# Reading the interface between a minibinder and a DUF3284 protein

The target was a DUF3284 domain-containing protein from Lapidilactobacillus: MKIQQKLNIPTNFFYRKIVDSVLYDIRTQTGDTISEEQLEGYSYIKQFTKTTSARITITKLVPNEAYYYTTHSNQSDFDVKYEMKSLGNHQTEVIYQENTQSQGGFIRQMNDVLVGSILGFVRRRNFKKMLLQIEQSY

The starting design was an 89-residue minibinder: MFQVQAMLNDRFLMGPLIPVAEKIFETLEEVREFLKDLVQEYFGEPGEEEVFRGDNFTIIVFYSKDGKDYLIAIIYPRTEEEAAELLAQ

Structure prediction before any mutation:
Amino acid sequence: MKIQQKLNIPTNFFYRKIVDSVLYDIRTQTGDTISEEQLEGYSYIKQFTKTTSARITITKLVPNEAYYYTTHSNQSDFDVKYEMKSLGNHQTEVIYQENTQSQGGFIRQMNDVLVGSILGFVRRRNFKKMLLQIEQSY
Amino acid sequence: MFQVQAMLNDRFLMGPLIPVAEKIFETLEEVREFLKDLVQEYFGEPGEEEVFRGDNFTIIVFYSKDGKDYLIAIIYPRTEEEAAELLAQ
């Protein structure tokens, strides 16, 4: 899935929101308080439910440009890329990409065309809403 | 029989949907209790609900709380009658 969105905020503000969220998640999940400089290459276990967890690995972090991570679990593997670019005048273009490496039987049952379209529509809408909330916090 | 698949959208990663359950239940009440328990575990309180119909009597339920988090349940009733019963409550 790929989503591209223009926000009326400076790129450094958007980048800071991403980094702060990641640092908060790491502290919440592990108890570790680490610095931004320690993020690239950092890996931790995230517990989603009592029975579901995944390893999150931050694979790239370039200030004001890129935030990449992977998730690895028994059920799914994802490769996620956030890219951002200043458009001037306190505007930023955000590009989100996710790619699946392994999904198992769970994803294959979701190859229903209408189900896939509904999931895609609602996910894009909710992601845009999240980006607009970040914009409004400026 | 009701096959249910559940996925989470993690609020701090804002990334992919994470599969968290795939189960089969004999009764509609079991499905409702399972989803209620999962919503309680993930949100800590009831959220907002948005319901869609897919192909072949499929029902998709989106749970959210203040637009920050969501849980998705996909339910596969075998008949229109089962689907209608699920949606009636």

The site spanned strands and helices of the target. A binder loop and the strand after it lay against the target's Phe48, Phe78, Val80 and Tyr82, while other binder strands covered a helical stretch from Phe106 to Asn126. All structures here were predicted, and every verdict on binding was computed from those models rather than measured.

Each round was compared with the reference, the best design up to that point. Swaps were always in the binder.

## Met7Leu and Phe12His

We began with Met7Leu and Phe12His, which left predicted binding about the same. Leucine gave up methionine's contacts with the target's Phe106 and Met110, while histidine, another flat ring, still rested against target Tyr24. The starting design remained the reference.

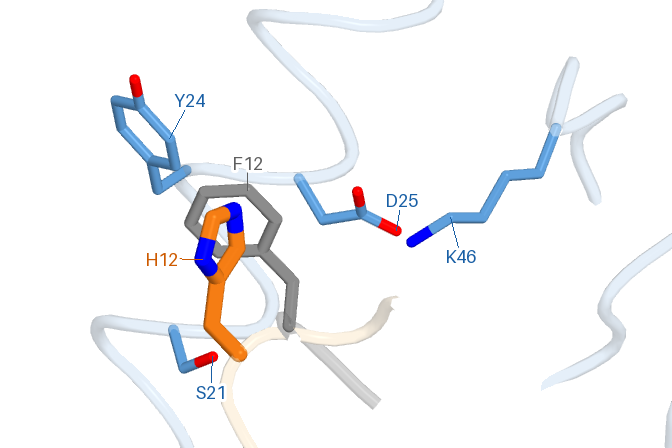
Phe12His, with the old side chain in gray, the new one in orange, and target residues Ser21, Tyr24, Asp25 and Lys46 in blue. Dashes in these pictures mark polar contacts in a single prediction; the discussion ignores those that don't recur across predictions.

## Pro16Glu

Pro16Glu brought a predicted loss. This loop proline had sat against the target's Phe78 and Val80. Glutamate kept Phe78 and hydrogen-bonded to target Tyr69 and Thr71, but let go of Val80. Those bonds probably could not repay the cost of putting a charge in largely nonpolar surroundings.

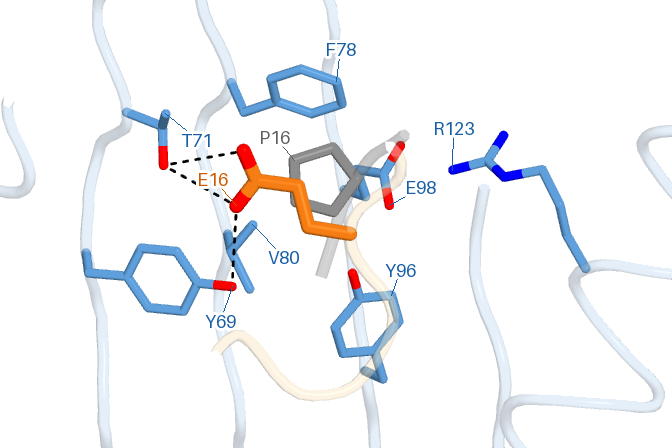
Pro16Glu among target residues including Tyr69, Thr71, Phe78 and Val80.

## Gly15Val and Ala21Tyr

Together, Gly15Val and Ala21Tyr gave a predicted loss. In the loop, valine touched the target's Tyr69 and Tyr96, but glycine's backbone hydrogen bond to target Arg123 disappeared. On the second strand, tyrosine added hydrogen bonds to target Thr49 and Thr51. The loop may have needed glycine's flexibility, although either swap could have been responsible.

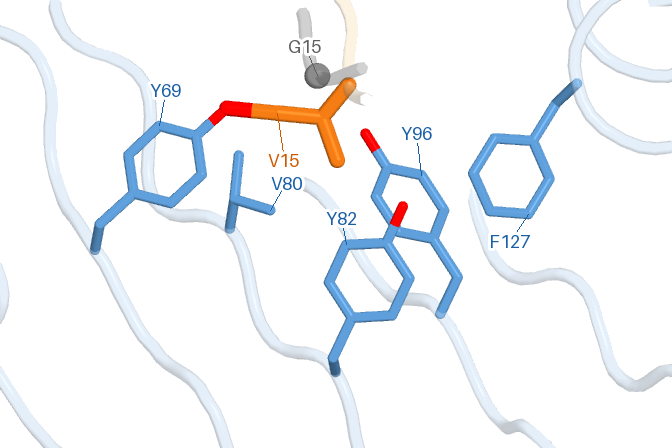
Gly15Val with target residues Tyr69, Val80, Tyr82, Tyr96 and Phe127.

## Glu41Thr

With Glu41Thr, the prediction held level. From the binder's helix, glutamate had touched the target's Thr49 and Lys50 and hydrogen-bonded to the latter's backbone. The shorter threonine made no lasting contact, suggesting that this link contributed little in the starting design.

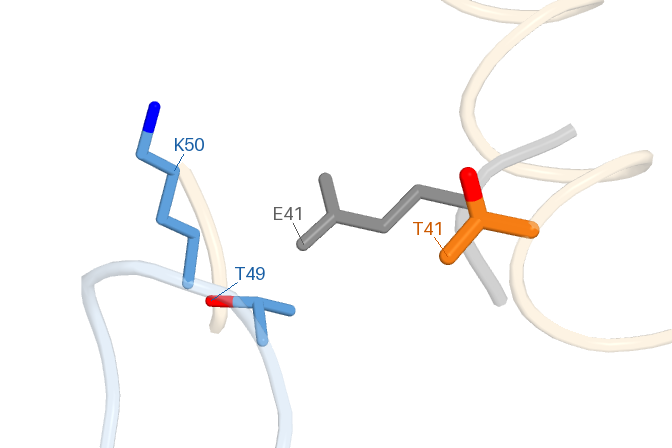
Glu41Thr beside target Thr49 and Lys50.

## Leu13Phe

Leu13Phe produced neither a predicted gain nor a loss. The loop leucine had only grazed the target's Tyr67 and Tyr82, whereas phenylalanine settled among target Ile18, Tyr82, Met130 and Ile134. Such neighbors suited an aromatic ring, so the contacts did not explain the flat result.

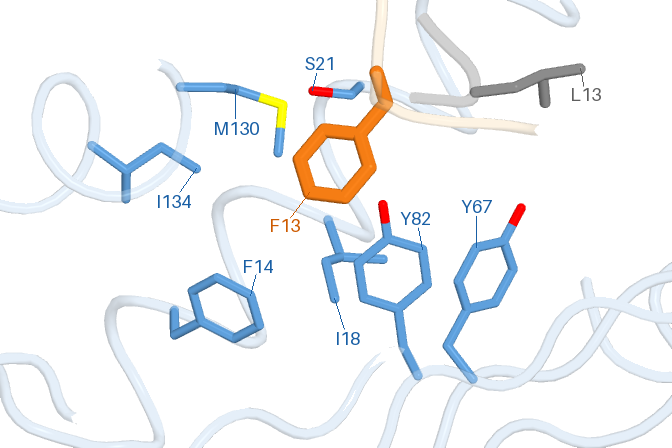
Leu13Phe with target residues including Ile18, Tyr82, Met130 and Ile134.

## Glu41Lys

Reversing a charge with Glu41Lys made no appreciable difference to predicted binding. Lysine merely brushed target Lys50 and lacked glutamate's bond to its backbone. Next door, the binder's Tyr42 gained a hydrogen bond to the backbone of target Phe48, which may have compensated.

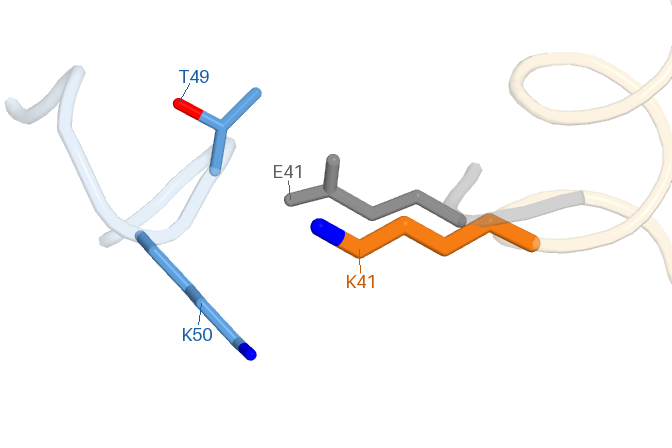
Glu41Lys near target Thr49 and Lys50.

## Gln3Tyr

The swap Gln3Tyr was neutral in the prediction. Glutamine, on the first strand, had hydrogen-bonded to target Gln109, and tyrosine found no stable partner. That bond was apparently dispensable.

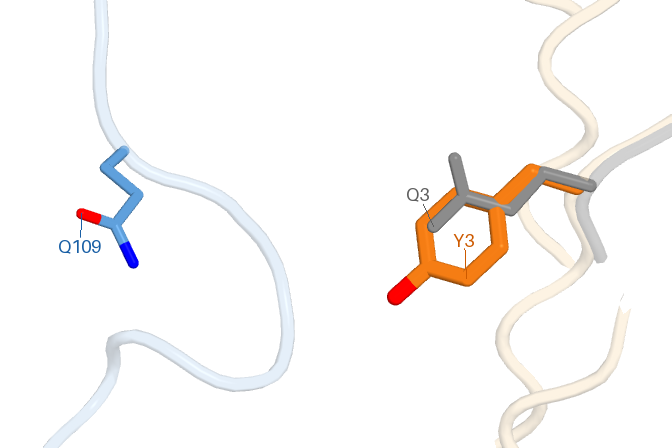
Gln3Tyr with target Gln109.

## Glu22Arg and Ile60Thr

Glu22Arg with Ile60Thr came out about even with the reference. On the second strand, arginine stayed against target Phe106 and added a hydrogen bond to Gln109. On the fourth, the smaller, more polar threonine kept target Ile118 but lost Val115. The effects may have cancelled, or both may have been small.

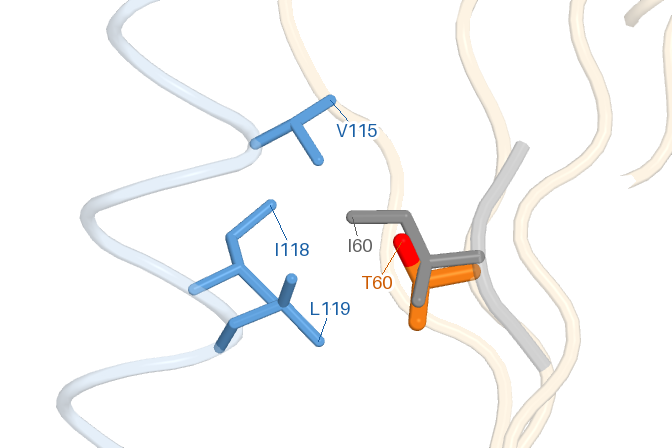
Ile60Thr with target Val115, Ile118 and Leu119.

## Pro16Asn

Predicted binding was essentially unchanged by Pro16Asn. Asparagine retained the target's Phe78, lost Val80 and hydrogen-bonded to Glu98. Glutamate had also lost Val80 and fared worse, which suggested that this pocket accepted a neutral polar group more readily than a charge.

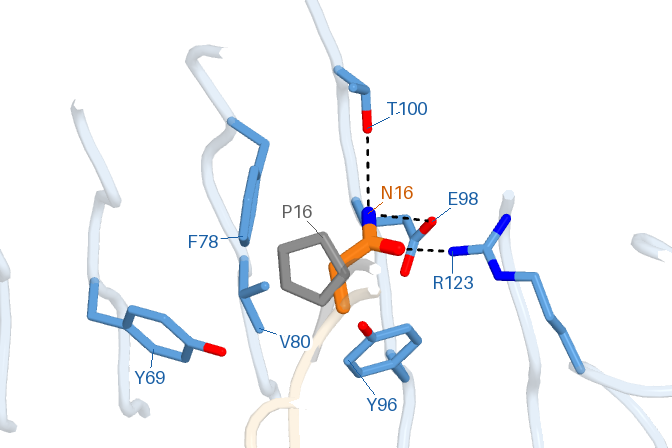
Pro16Asn among target residues including Phe78, Val80 and Glu98.

## Gln5Met and Pro16Lys

A large predicted loss followed Gln5Met and Pro16Lys. On the first strand, methionine kept target Phe106 and added Gln109. Lysine lay against target Thr71 and Phe78, without proline's Val80 contact and with no salt bridge. A buried charge was again a plausible cause, though this round did not separate the swaps.

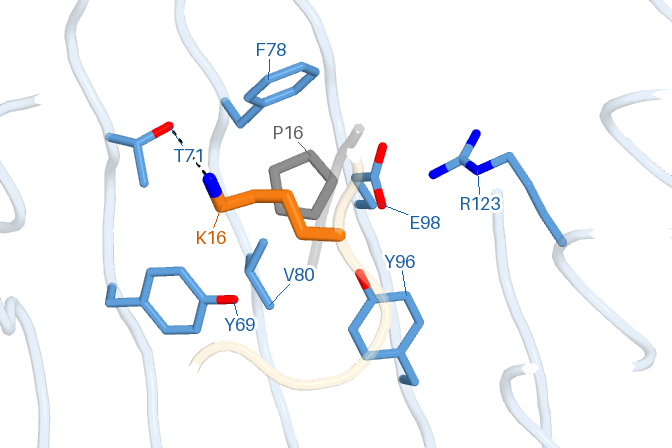
Pro16Lys with target residues including Thr71, Phe78 and Val80.

## Val20Gln and Gly54Val

Val20Gln and Gly54Val amounted to a predicted tie. Glutamine, on the second strand, hydrogen-bonded to the target's Thr49 and Thr52, which valine had simply touched. The new valine on the third strand reached target Leu114 and Ile118, but the binder's neighboring Asp55 lost its contacts, so some interactions were traded for others.

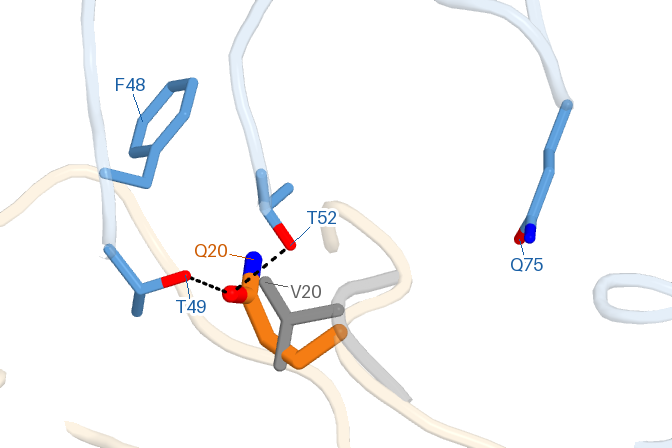
Val20Gln beside target Phe48, Thr49, Thr52 and Gln75.

## Pro16Met and Phe52Tyr

Pro16Met and Phe52Tyr gave a large predicted gain. Methionine kept the target's Phe78 and Val80 and extended to Tyr69 and Thr71. Tyrosine, on the third strand, covered target Ile118 and Val122 just as phenylalanine had.

A flexible, uncharged side chain plausibly filled the pocket better. However, the whole binder also shifted, bringing its Met7 against target Leu119 and its Leu13 against target Phe48, so neither swap could take sole credit. Both were carried into the new reference.

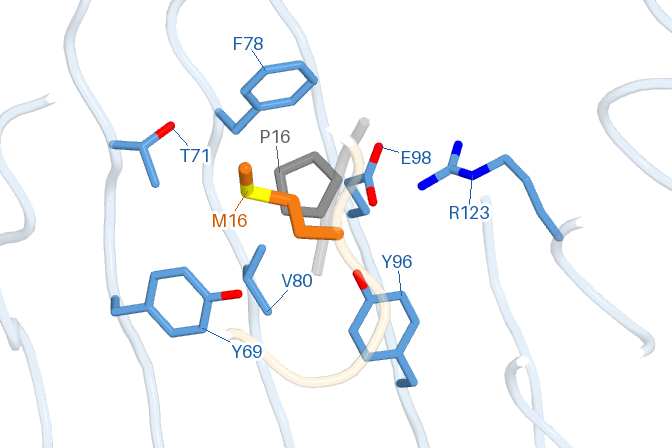
Pro16Met among target residues including Tyr69, Thr71, Phe78 and Val80.

## Gln5Arg and Tyr70Ala

Against that reference, Gln5Arg with Tyr70Ala showed a predicted loss. Arginine kept the target's Phe106 and Gln109, hydrogen-bonded to their backbones and reached Met110. On the fifth strand, alanine scarcely reached target Asn126, where tyrosine had rested. Removing the ring may have outweighed the added bonds, but neither swap was tested alone.

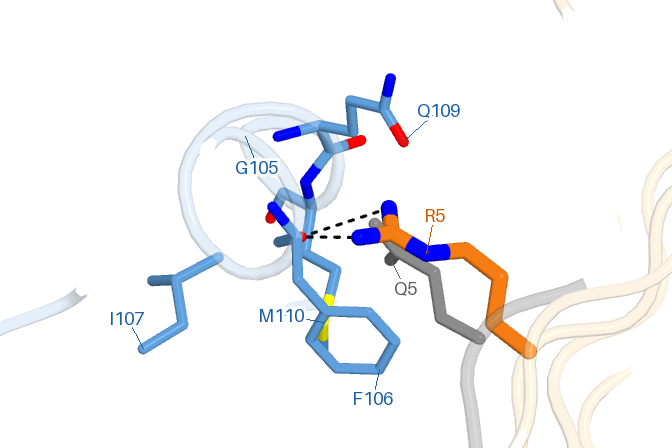
Gln5Arg with target residues including Phe106, Gln109 and Met110.

## Leu13Asp

For Leu13Asp, the predicted loss was large. In this reference, leucine lay against the target's Lys46, Phe48 and Tyr69, with a backbone hydrogen bond to Tyr69. Aspartate held on to Tyr69 alone, the binder moved, and its Met16 lost target Val80. A short, charged side chain was probably a poor substitute for leucine's greasy surface.

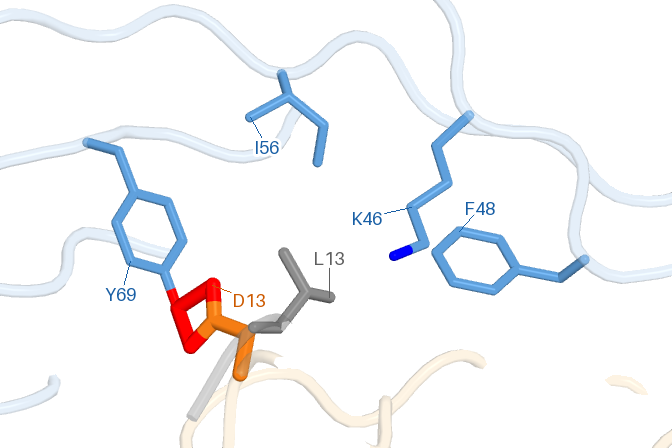
Leu13Asp with target Lys46, Phe48, Ile56 and Tyr69.

## Leu13Ile and Glu41Asn

Pairing Leu13Ile with Glu41Asn led to a predicted loss. Isoleucine preserved leucine's contacts, while asparagine lost the target's Thr49 and Lys50. Swaps at binder position 41 had been harmless in the starting design, so either that link now mattered more or isoleucine's branching suited the loop less well. The contacts did not settle which.

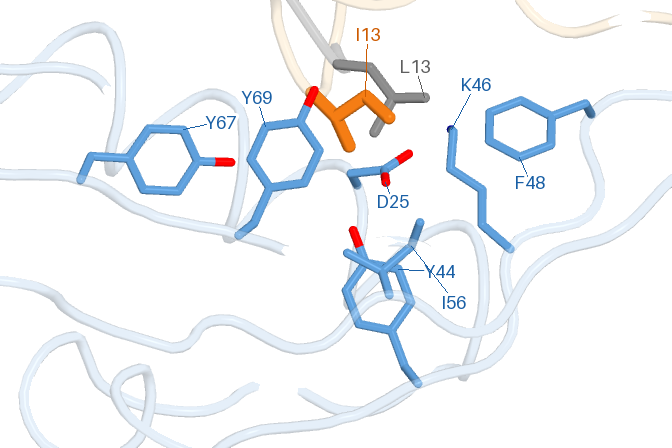
Leu13Ile beside target residues including Lys46, Phe48 and Tyr69.

## Ile18Val and Tyr70Thr

The round with Ile18Val and Tyr70Thr ended in a predicted loss. On the second strand, valine kept the target's Phe48 but fell short of Thr71 and Phe78. Threonine only skimmed target Asn126. Both swaps removed bulk from the interface, and either could have accounted for the result.

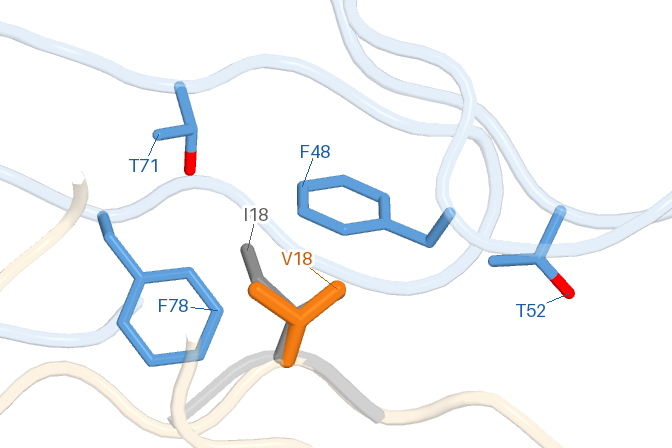
Ile18Val with target Phe48, Thr52, Thr71 and Phe78.

## Tyr42Leu

Tyr42Leu yielded a predicted gain and was carried into the reference. In the binder's helix, tyrosine had leaned on target Phe48, whereas leucine met Thr49. The smaller side chain may have seated more comfortably, but several contacts vanished elsewhere, including that of binder Met16 with target Tyr69, so the contacts offered no clear explanation.

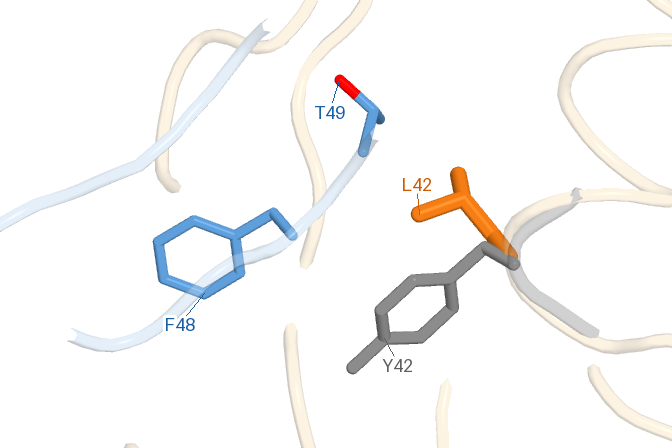
Tyr42Leu next to target Phe48 and Thr49.

## Met14Trp and Tyr76Ser

Met14Trp and Tyr76Ser left the prediction about where it was, and the reference stood. In the loop, tryptophan kept the target's Ile18 and Tyr82, lost Met130, reached Phe14, Lys17 and Ile134, and hydrogen-bonded to Ser21. On the fifth strand, serine gave up tyrosine's contact and hydrogen bond with target Gln109. One change may have offset the other.

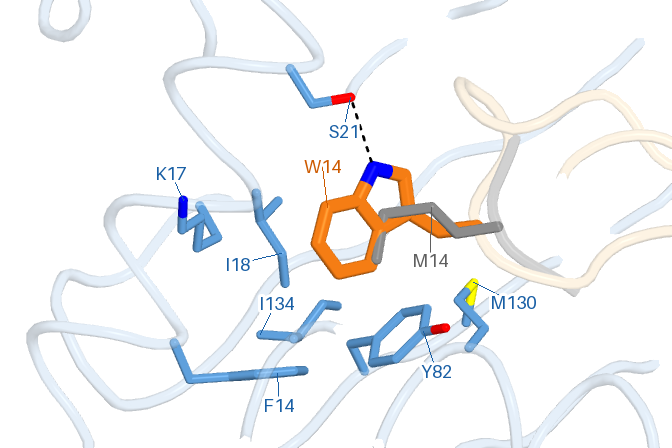
Met14Trp among target residues including Phe14, Ile18, Ser21 and Tyr82.

## The design with Pro16Met, Tyr42Leu and Phe52Tyr

The best design overall carried these three swaps, for a large predicted gain over the start, and its interface was modelled with confidence.

Its sequence was: MFQVQAMLNDRFLMGMLIPVAEKIFETLEEVREFLKDLVQELFGEPGEEEVYRGDNFTIIVFYSKDGKDYLIAIIYPRTEEEAAELLAQ

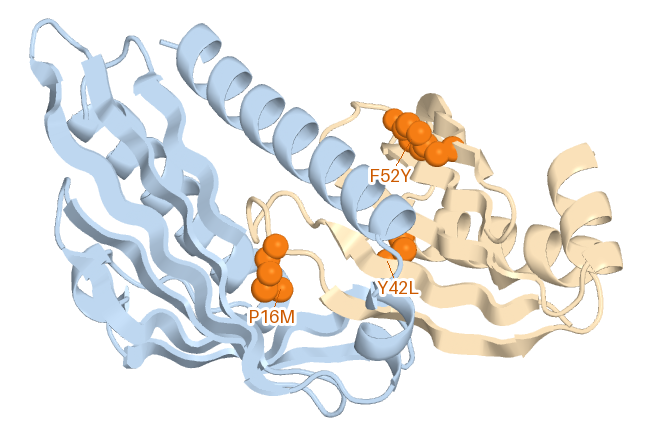
The whole final complex, with the target in pale blue, the binder in pale orange and the side chains that differed from the start as orange spheres.

## What the predictions favored

So what did this target want from a binder? Above all, the predictions favored a hydrophobic loop: Leu13 against the target's Phe48 and Tyr69, and Met16 in the pocket lined by target Thr71, Phe78 and Val80. In the binder's helix, they preferred leucine to tyrosine at position 42. Paired swaps gave more tentative support for keeping the binder's flexible Gly15, full-sized Ile18 and aromatic Tyr70.

Over the target's helical surface, the best design laid Tyr52, Phe57, Ile59, Val61, Ile72 and Ile74, an aromatic and aliphatic cover for the target patch around Val115, Ile118, Leu119 and Val122. Salt bridges joined binder Asp10 to target Lys46 and binder Glu50 to target Arg125, though neither was tested.

What the predictions discouraged most clearly was charge in the middle of the binder's loop: aspartate at 13, and glutamate or probably lysine at 16. Extra hydrogen bonds were no reliable route to a predicted gain, and the favored design met the target's nonpolar surfaces with uncharged side chains that fitted them.